# Nanobody mutations against a halobacterial DUF7344 protein

The target was a DUF7344 domain-containing protein from Halobacteria.

Target sequence: MSDDIYDGPGEASELSLCEQSDIFYLLSHHRKRGVLLAIAMAPWGHVHLRQVAEIIAALEADTEPRGVSTQQVTNVRTNLKRSHLEPLCDAGLIEWDTDCSDRLVPGPGFSRGIRTLMAGGYSLSQPPSNPQTEQ

Starting nanobody, numbered sequentially along the chain: DVQLVESGGGLVQPGGSLRLSCAASGFTVNPPAMGWFRQAPGKEREFIGAINLKVGIVYYEVSEKGRFTISRDNSKNTLYLQMNSLRPEDTAVYYCAAQAGTPGGFLYDYWGQGTLVTVSS

The predicted pose of the binder on its target:
């Protein structure tokens, strides 16, 4: 048996410099970071796309998720579907849930994506204009 | 050692309000998120919502109708759950929980002992 046919858990522990660079560029957009953060907070290992859109819309408006309008949520949801979800899926960071067409789940590379997000020093959102640290 | 201690539970009439507190201590690094769960007698544990401690974004369970609000006091390492318009079906033990700080850590590994909320006339 040759070990070069299959690499065990070694890939899960470290990324090459090229792979790290690709993930950094992908996560440069705050909406992509918002998708990963929403999945990371959900205890069930999945999240509905509309909930992700609510979280991102609220972050952009610097308000509670329940304080955003239906139009704001719809605009973000549409943009995620058009511009952000496919690149995240192609990179293996997220997947569509096979059991429910409107749900997102972690992809094989999700842990690497979250680790990159934490290590990259991103503020975790594009509109980091929250002036309070004690709200 | 990590400890989460809930307080503020009790007996309240339908339509009333309660504010639950969760005092967190012993973290050397802040957890990524903290959240509230509840468990009614004979039922499975139910997620209420969570807050990301670095960014402050809040996630609420889909079925939540806006009666509950999660907030925090960064200066005291305290998480709150404001519950309004309480109904008898809200009777449960309420738990505070925190995520481990490991990569990919969307698991809630730290739990408090719970505080009982009883909504009854």
């Amino acid at each position: 048996m040759s070990d070069d046919i299959y690499d065990g858990p070694g890939e899960a522990s470290e990324l090459s410099l090229c792979e790290q660079s690709d993930i950094f560029y992908l996560l440069s957009h705050h909406r992509k970071r918002g998708v990963l953060l929403a999945i990371a907070m959900a205890p069930w290992g999945h999240v509905h796309l509309r909930q992700v859109a609510e979280i991102i819309a609220a972050l952009e408006a610097d308000t509670e998720p329940r304080g955003v309008s239906t139009q704001q949520v719809t605009n973000v949801r549409t943009n995620l579907k058009r511009s952000h979800l496919e690149p995240l899926c192609d990179a293996g960071l997220i997947e569509w849930d096979t059991d429910c067409s409107d749900r997102l789940v972690p992809g094989p590379g999700f842990s690497r994506g979250i680790r990159t997000l934490m290590a990259g020093g991103y503020s975790l959102s594009q509109p980091p204009s929250n002036p309070q640290t004690e709200q | 050692d990590v400890q989460l201690v809930e307080s503020g539970g009790g007996l309240v009439q339908p339509g009333g309000s309660l504010r639950l507190s969760c005092a967190a201590s012993g973290f050397t690094v802040n957890p990524p998120a903290m959240g509230w769960f509840r468990q009614a007698p004979g039922k499975e544990r139910e997620f209420i919502g969570a807050i990301n401690l670095k960014v402050g974004i809040v996630y609420y369970e889909v079925s939540e109708k806006g009666r509950f609000t999660i907030s925090r006091d960064n200066s005291k390492n305290t998480l709150y759950l404001q519950m309004n318009s309480l109904r008898p079906e809200d009777t449960a033990v309420y738990y505070c929980a925190a995520q481990a700080g490991t990569p990919g850590g969307f698991l809630y590994d730290y739990w408090g002992q719970g505080t009982l909320v009883t909504v009854s006339s």

Every verdict on binding here came from a predicted interface, so structures and outcomes alike were computed, not measured.

## The loops around target residues A40 to P43

Step 1 was F106→G in the nanobody's CDR3, where the phenylalanine had rested against target A40. Predicted affinity stayed about the same, and the starting design remained the incumbent, the best design so far. G106 formed a backbone-to-backbone hydrogen bond with A40, and binder P103 picked up target I114. These gains may have offset the loss of the ring.

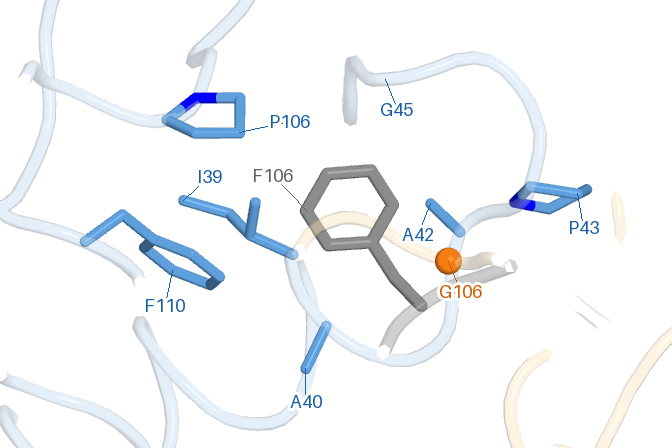
F106→G near target A40, P43 and F110, with the old side chain in gray, the new residue in orange and target residues in blue. In every panel, a dashed line is a polar contact in that particular model; the text goes by what most predictions agree on, which may be fewer bonds.

Step 2 combined G104→Q, F106→I and Y108→W in CDR3. G104 had grazed target S111 and F106 had touched A40, while Y108 had hydrogen-bonded to the backbone of target M41 and leaned on P43. The variant scored far below the incumbent. It could not be placed reliably on the target, so there were no new contacts to read. Tryptophan is bulkier than tyrosine and lacks its hydroxyl, which may have mattered, but the other mutations could also have contributed.

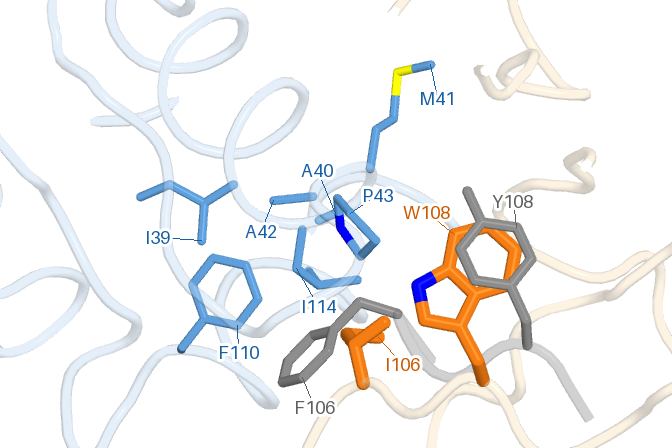
F106→I and Y108→W beside target A40, M41 and P43.

Step 3 paired Y59→W in CDR2 with Y108→H. Y59 had sat among target M41, A42, V47, Q51 and I55, hydrogen-bonding to Q51, and Y108 had engaged M41 and P43. Predicted affinity fell sharply, and no dependable pose emerged. Both replacements were aromatic, which suggested that at least one site needed tyrosine's particular shape or hydroxyl.

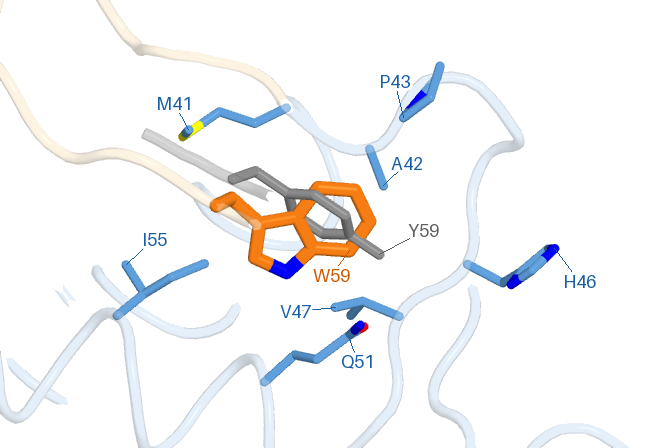
Y59→W among target M41, V47, Q51 and I55.

## CDR2 along the target's helices

Step 4 tried V58→P alone, at a CDR2 residue that had lain against target P65. The mutation was predicted to impair binding, and it left the nanobody's placement uncertain. Proline removes a backbone NH and restricts the chain's angles, so it may have disturbed the stretch carrying binder I57 and Y59.

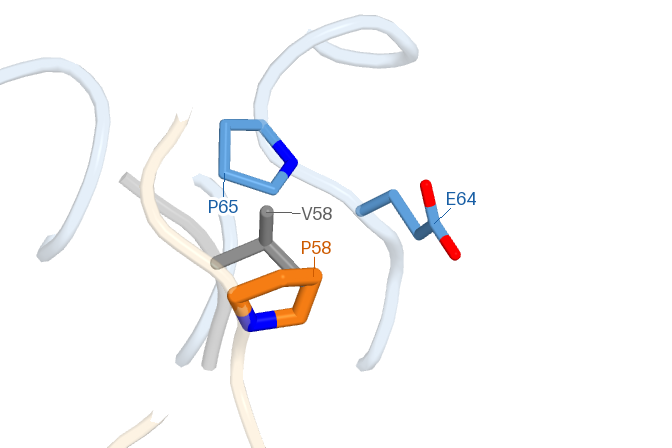
V58→P next to target E64 and P65.

Step 5 brought together V55→L, V58→P and F106→G, whose original residues had touched target L124, P65 and A40, respectively. This combination scored below the incumbent. L55 kept L124 and added target L37, P58 still met P65, and G106 made its backbone bond to A40, with binder P103 again reaching target I114. However, binder I57 lost target M41 and I55. That fitted the idea of proline unsettling its neighbors, although L55 could not be cleared of a role.

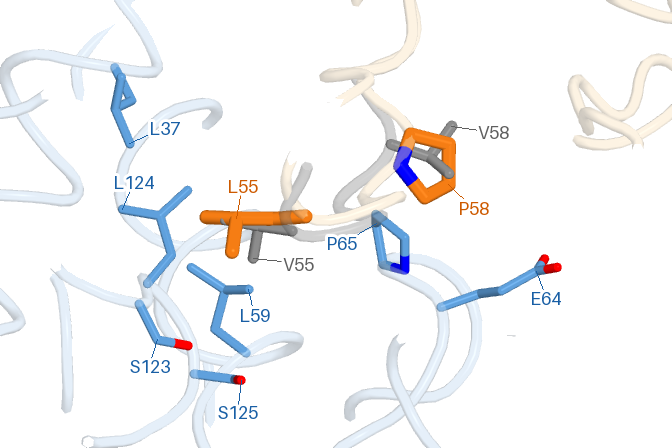
V55→L and V58→P with target L37, P65 and L124.

Step 6 made I57→T, Y59→L and Y108→F. I57 had covered target M41, I55 and L59, and the tyrosines had supplied packing and hydrogen bonds to target Q51 and M41. A large drop in predicted affinity followed, with no trustworthy model of the complex. Less hydrophobic bulk at position 57 and the missing tyrosine hydroxyls were plausible causes that could not be separated.

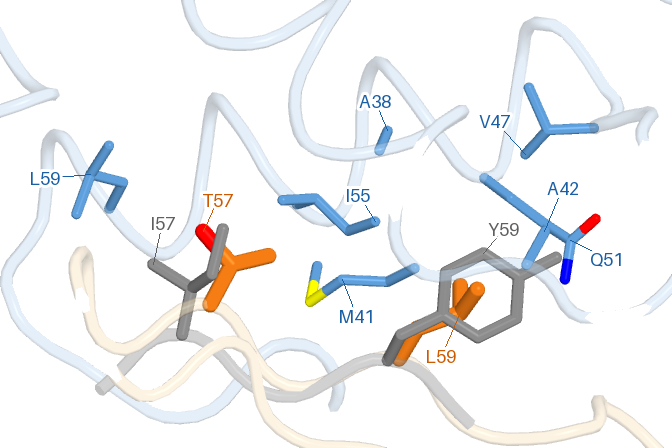
Y59→L and I57→T overlaid on the incumbent's pose, near target M41, Q51, I55 and L59.

Step 7 changed all three CDRs with P32→M, I57→M and F106→V. P32 had contacted target M118, I57 the patch of M41, I55 and L59, and F106 had met A40. Predicted affinity rose, and this variant became the incumbent. M32 stayed on M118, while V106 touched A40 and target F110. M57 kept M41 and I55, gave up L59 and reached target G34 and L37. A flexible, unbranched methionine may have fitted between the helices better than isoleucine, but no mutation was tested alone.

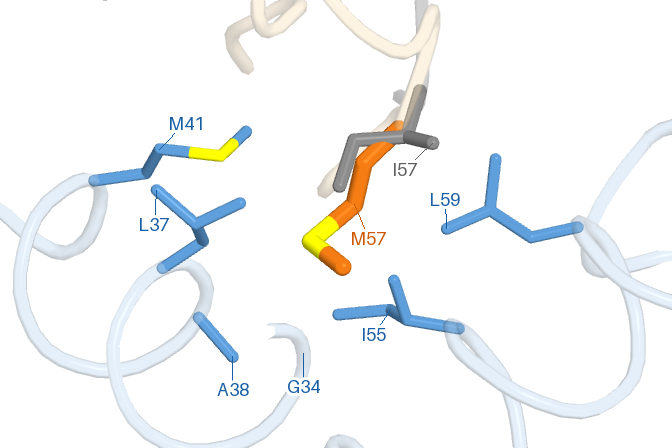
I57→M among target G34, L37, M41 and I55.

## Target R115 and M118, and the edge at A40

Step 8 was P103→N in CDR3, where the proline had pressed against target R115. It scored above the incumbent and was carried forward. N103 hydrogen-bonded to R115 through its own backbone, and binder A33 gained contact with target M41. Because the new bond did not use the asparagine side chain, the benefit may have come from freeing the loop from proline's geometry.

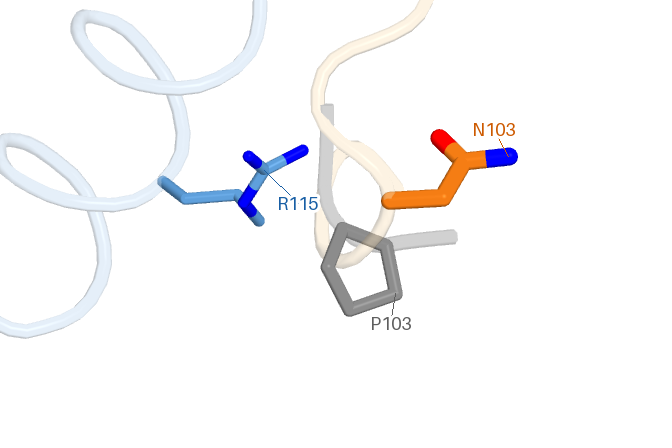
P103→N beside target R115.

Step 9 tested V106→G, removing a side chain that had rested on target A40. Predicted affinity hardly moved, so the incumbent kept V106. Glycine again bonded to the A40 backbone. Binder M32 gained target A40 and binder E61 gained W44, while binder K54 lost target M118. As in step 1, trading side-chain packing for a backbone bond looked roughly even.

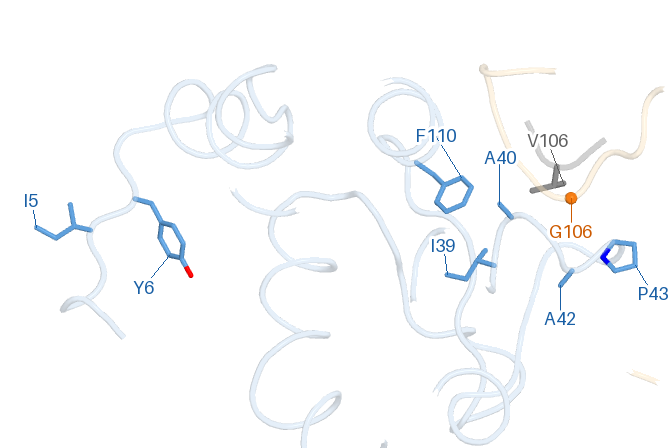
V106→G near target I39, A40 and F110.

Step 10 introduced K54→I in CDR2, where the lysine had lain along target M118 and L124. Predicted affinity fell. I54 found no stable partner, and binder M32, A33 and V58 lost target M118, M41 and P65, respectively. New contacts from binder F37 to target W44, and from M57 to target A58 and P65, evidently did not compensate. Lysine's long methylene chain probably offered a reach that the shorter, branched isoleucine lacked.

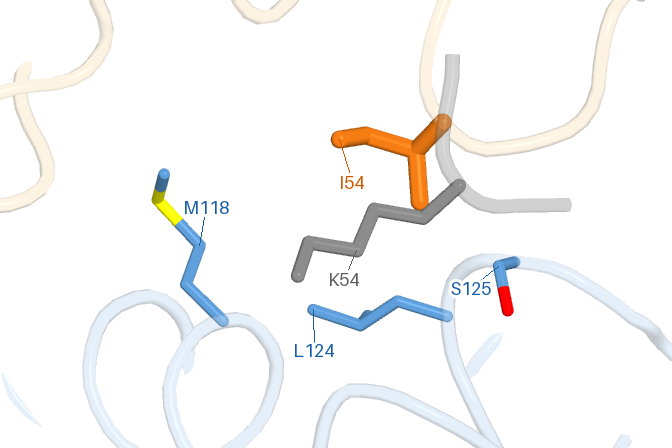
K54→I with target M118, L124 and S125.

Step 11 joined M32→V in CDR1 to V106→G. The methionine had touched target M118, and the valine at 106 had touched A40. The pair was predicted to improve binding and became the new incumbent. V32 settled against target I114, and G106 made its backbone bond to A40. Binder Y59 regained its hydrogen bond to target Q51 and E61 met W44, while binder N52 and V58 lost their packing on target M41 and P65. Since V106→G alone had been neutral in the same background, the gain pointed to V32, possibly in cooperation with the glycine.

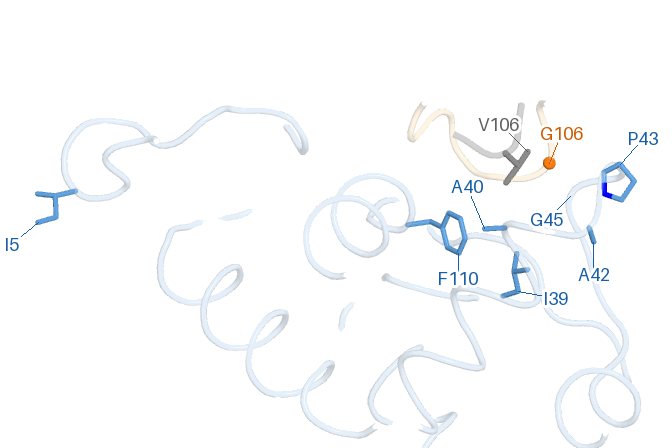
V106→G alongside target A40, A42, P43 and F110.

## Around target M41 and the rim of the interface

Step 12 combined A50→M and N52→I in CDR2 with Y108→M. A50 had only brushed target M41, N52 had rested on L37, and Y108 still engaged the M41 backbone and P43. The result scored far below the incumbent, with no credible binding pose. Methionine could not reproduce the tyrosine's hydrogen bond, and added bulk at position 50 may have crowded M41.

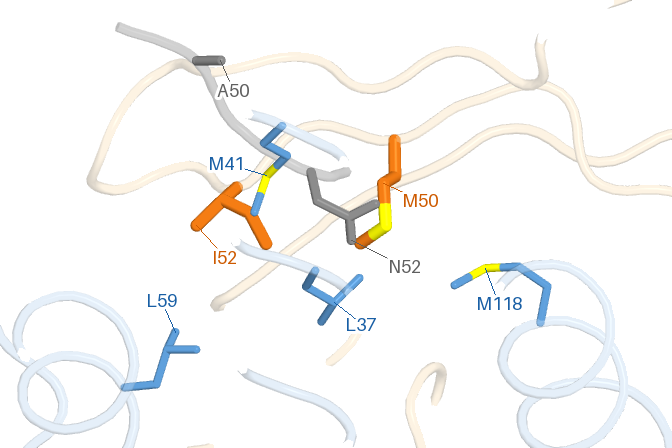
N52→I and A50→M near target L37, M41, L59 and M118.

Step 13 made T102→V, G106→L and Y108→M, all in CDR3. T102 had bonded to target S111 through its backbone, and had both packed against and hydrogen-bonded to R115. G106 and Y108 had bonded to the target backbone at A40 and M41. Predicted affinity fell steeply, and the complex could not be modeled with confidence. Losing the threonine and tyrosine hydroxyls was a likely factor. Leucine's size was a weaker explanation, since position 106 had earlier accommodated phenylalanine.

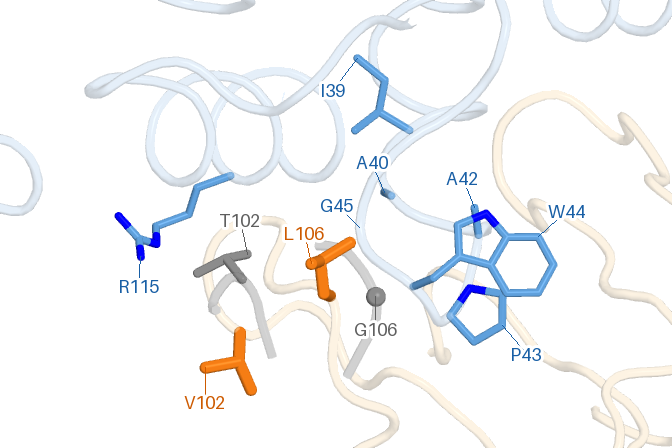
G106→L and T102→V overlaid on the incumbent's pose, with target A40, P43 and R115.

Step 14 tried V58→T, G105→K and Y108→T. V58 had by now only skimmed target I55 and P65, G105 had lightly touched A40 and F110, and Y108 had held M41 and P43. The trio was predicted to impair binding severely. The nanobody shifted, leaving T58 just grazing target Q51 and both K105 and T108 without stable partners. Binder V32 lost target I114, F37 slid from target P43 to W44, F47 lost W44, and Y59 picked up P43. Removal of the Y108 anchor may have allowed this slip, though the other mutations could have shared the blame.

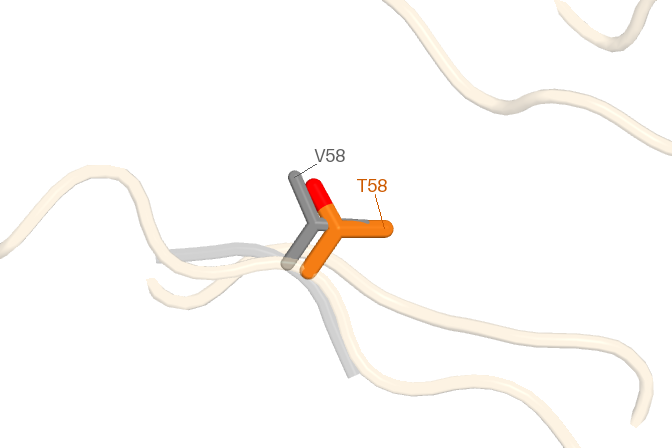
V58→T, with the incumbent overlaid on the variant's pose and no target residue near enough to draw.

Step 15 placed arginines in CDR2 and CDR3 through G56→R and G105→R. G56 had made no consistent contact, and G105 had sat at the fringe of target A40 and F110. The variant scored below the incumbent. R56 brushed target L59 and R105 packed against F110, so the contacts did not explain the decline. The loops may have needed glycine's backbone freedom at one or both sites.

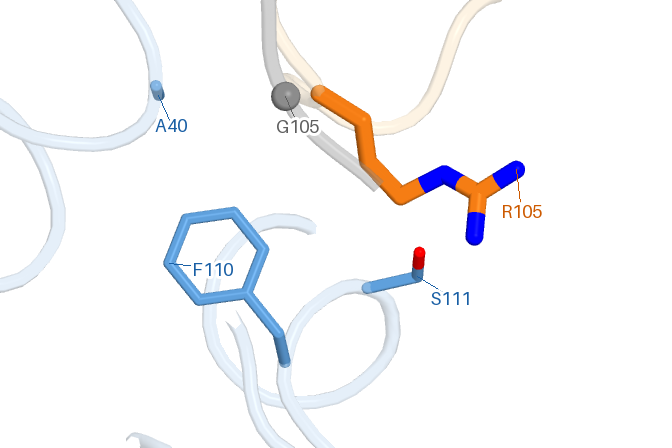
G105→R beside target A40, F110 and S111.

## The interface as a whole

The best design overall came from step 11 and scored far above the start. It carried P32→V, I57→M, P103→N and F106→G.

Final nanobody: DVQLVESGGGLVQPGGSLRLSCAASGFTVNPVAMGWFRQAPGKEREFIGAINLKVGMVYYEVSEKGRFTISRDNSKNTLYLQMNSLRPEDTAVYYCAAQAGTNGGGLYDYWGQGTLVTVSS

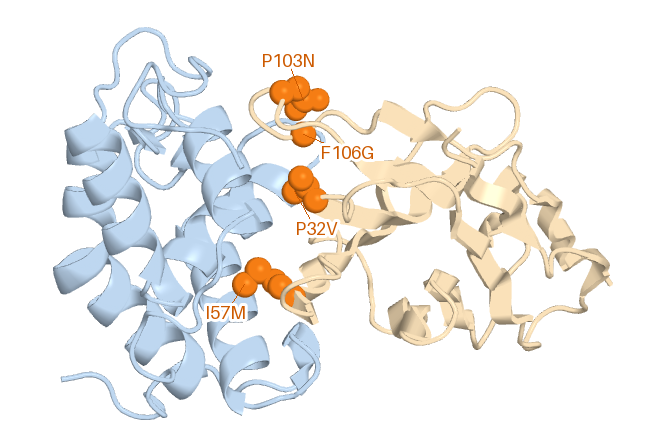
The whole final complex, with the target in pale blue, the binder in pale orange and side chains that differ from the start as orange spheres.

The predictions favored a binder that gripped target A40 to P43 with tyrosines at 59 and 108, which hydrogen-bonded to target Q51 and the M41 backbone. Every large loss included a Y108 replacement, although neither tyrosine was ever mutated alone. In the framework, binder F37 and F47 covered target P43 and W44, and Y60 engaged target Q51 and E64 to R66, but these positions went untested.

Around that core, the higher-scoring designs had a flexible hydrophobic methionine at 57 and, in the best case, a compact valine at 32 against target I114. The long lysine at 54 was preferred to isoleucine, and in the final model it bonded to the backbone of target M118 and G120. In CDR3, asparagine was favored over proline at 103, beside the polar contacts of T102 with target S111 and R115. Position 106 tolerated phenylalanine, valine or glycine.

The predictions argued against proline at 58, against arginines at 56 and 105 together, and most strongly against combinations that gave up Y108.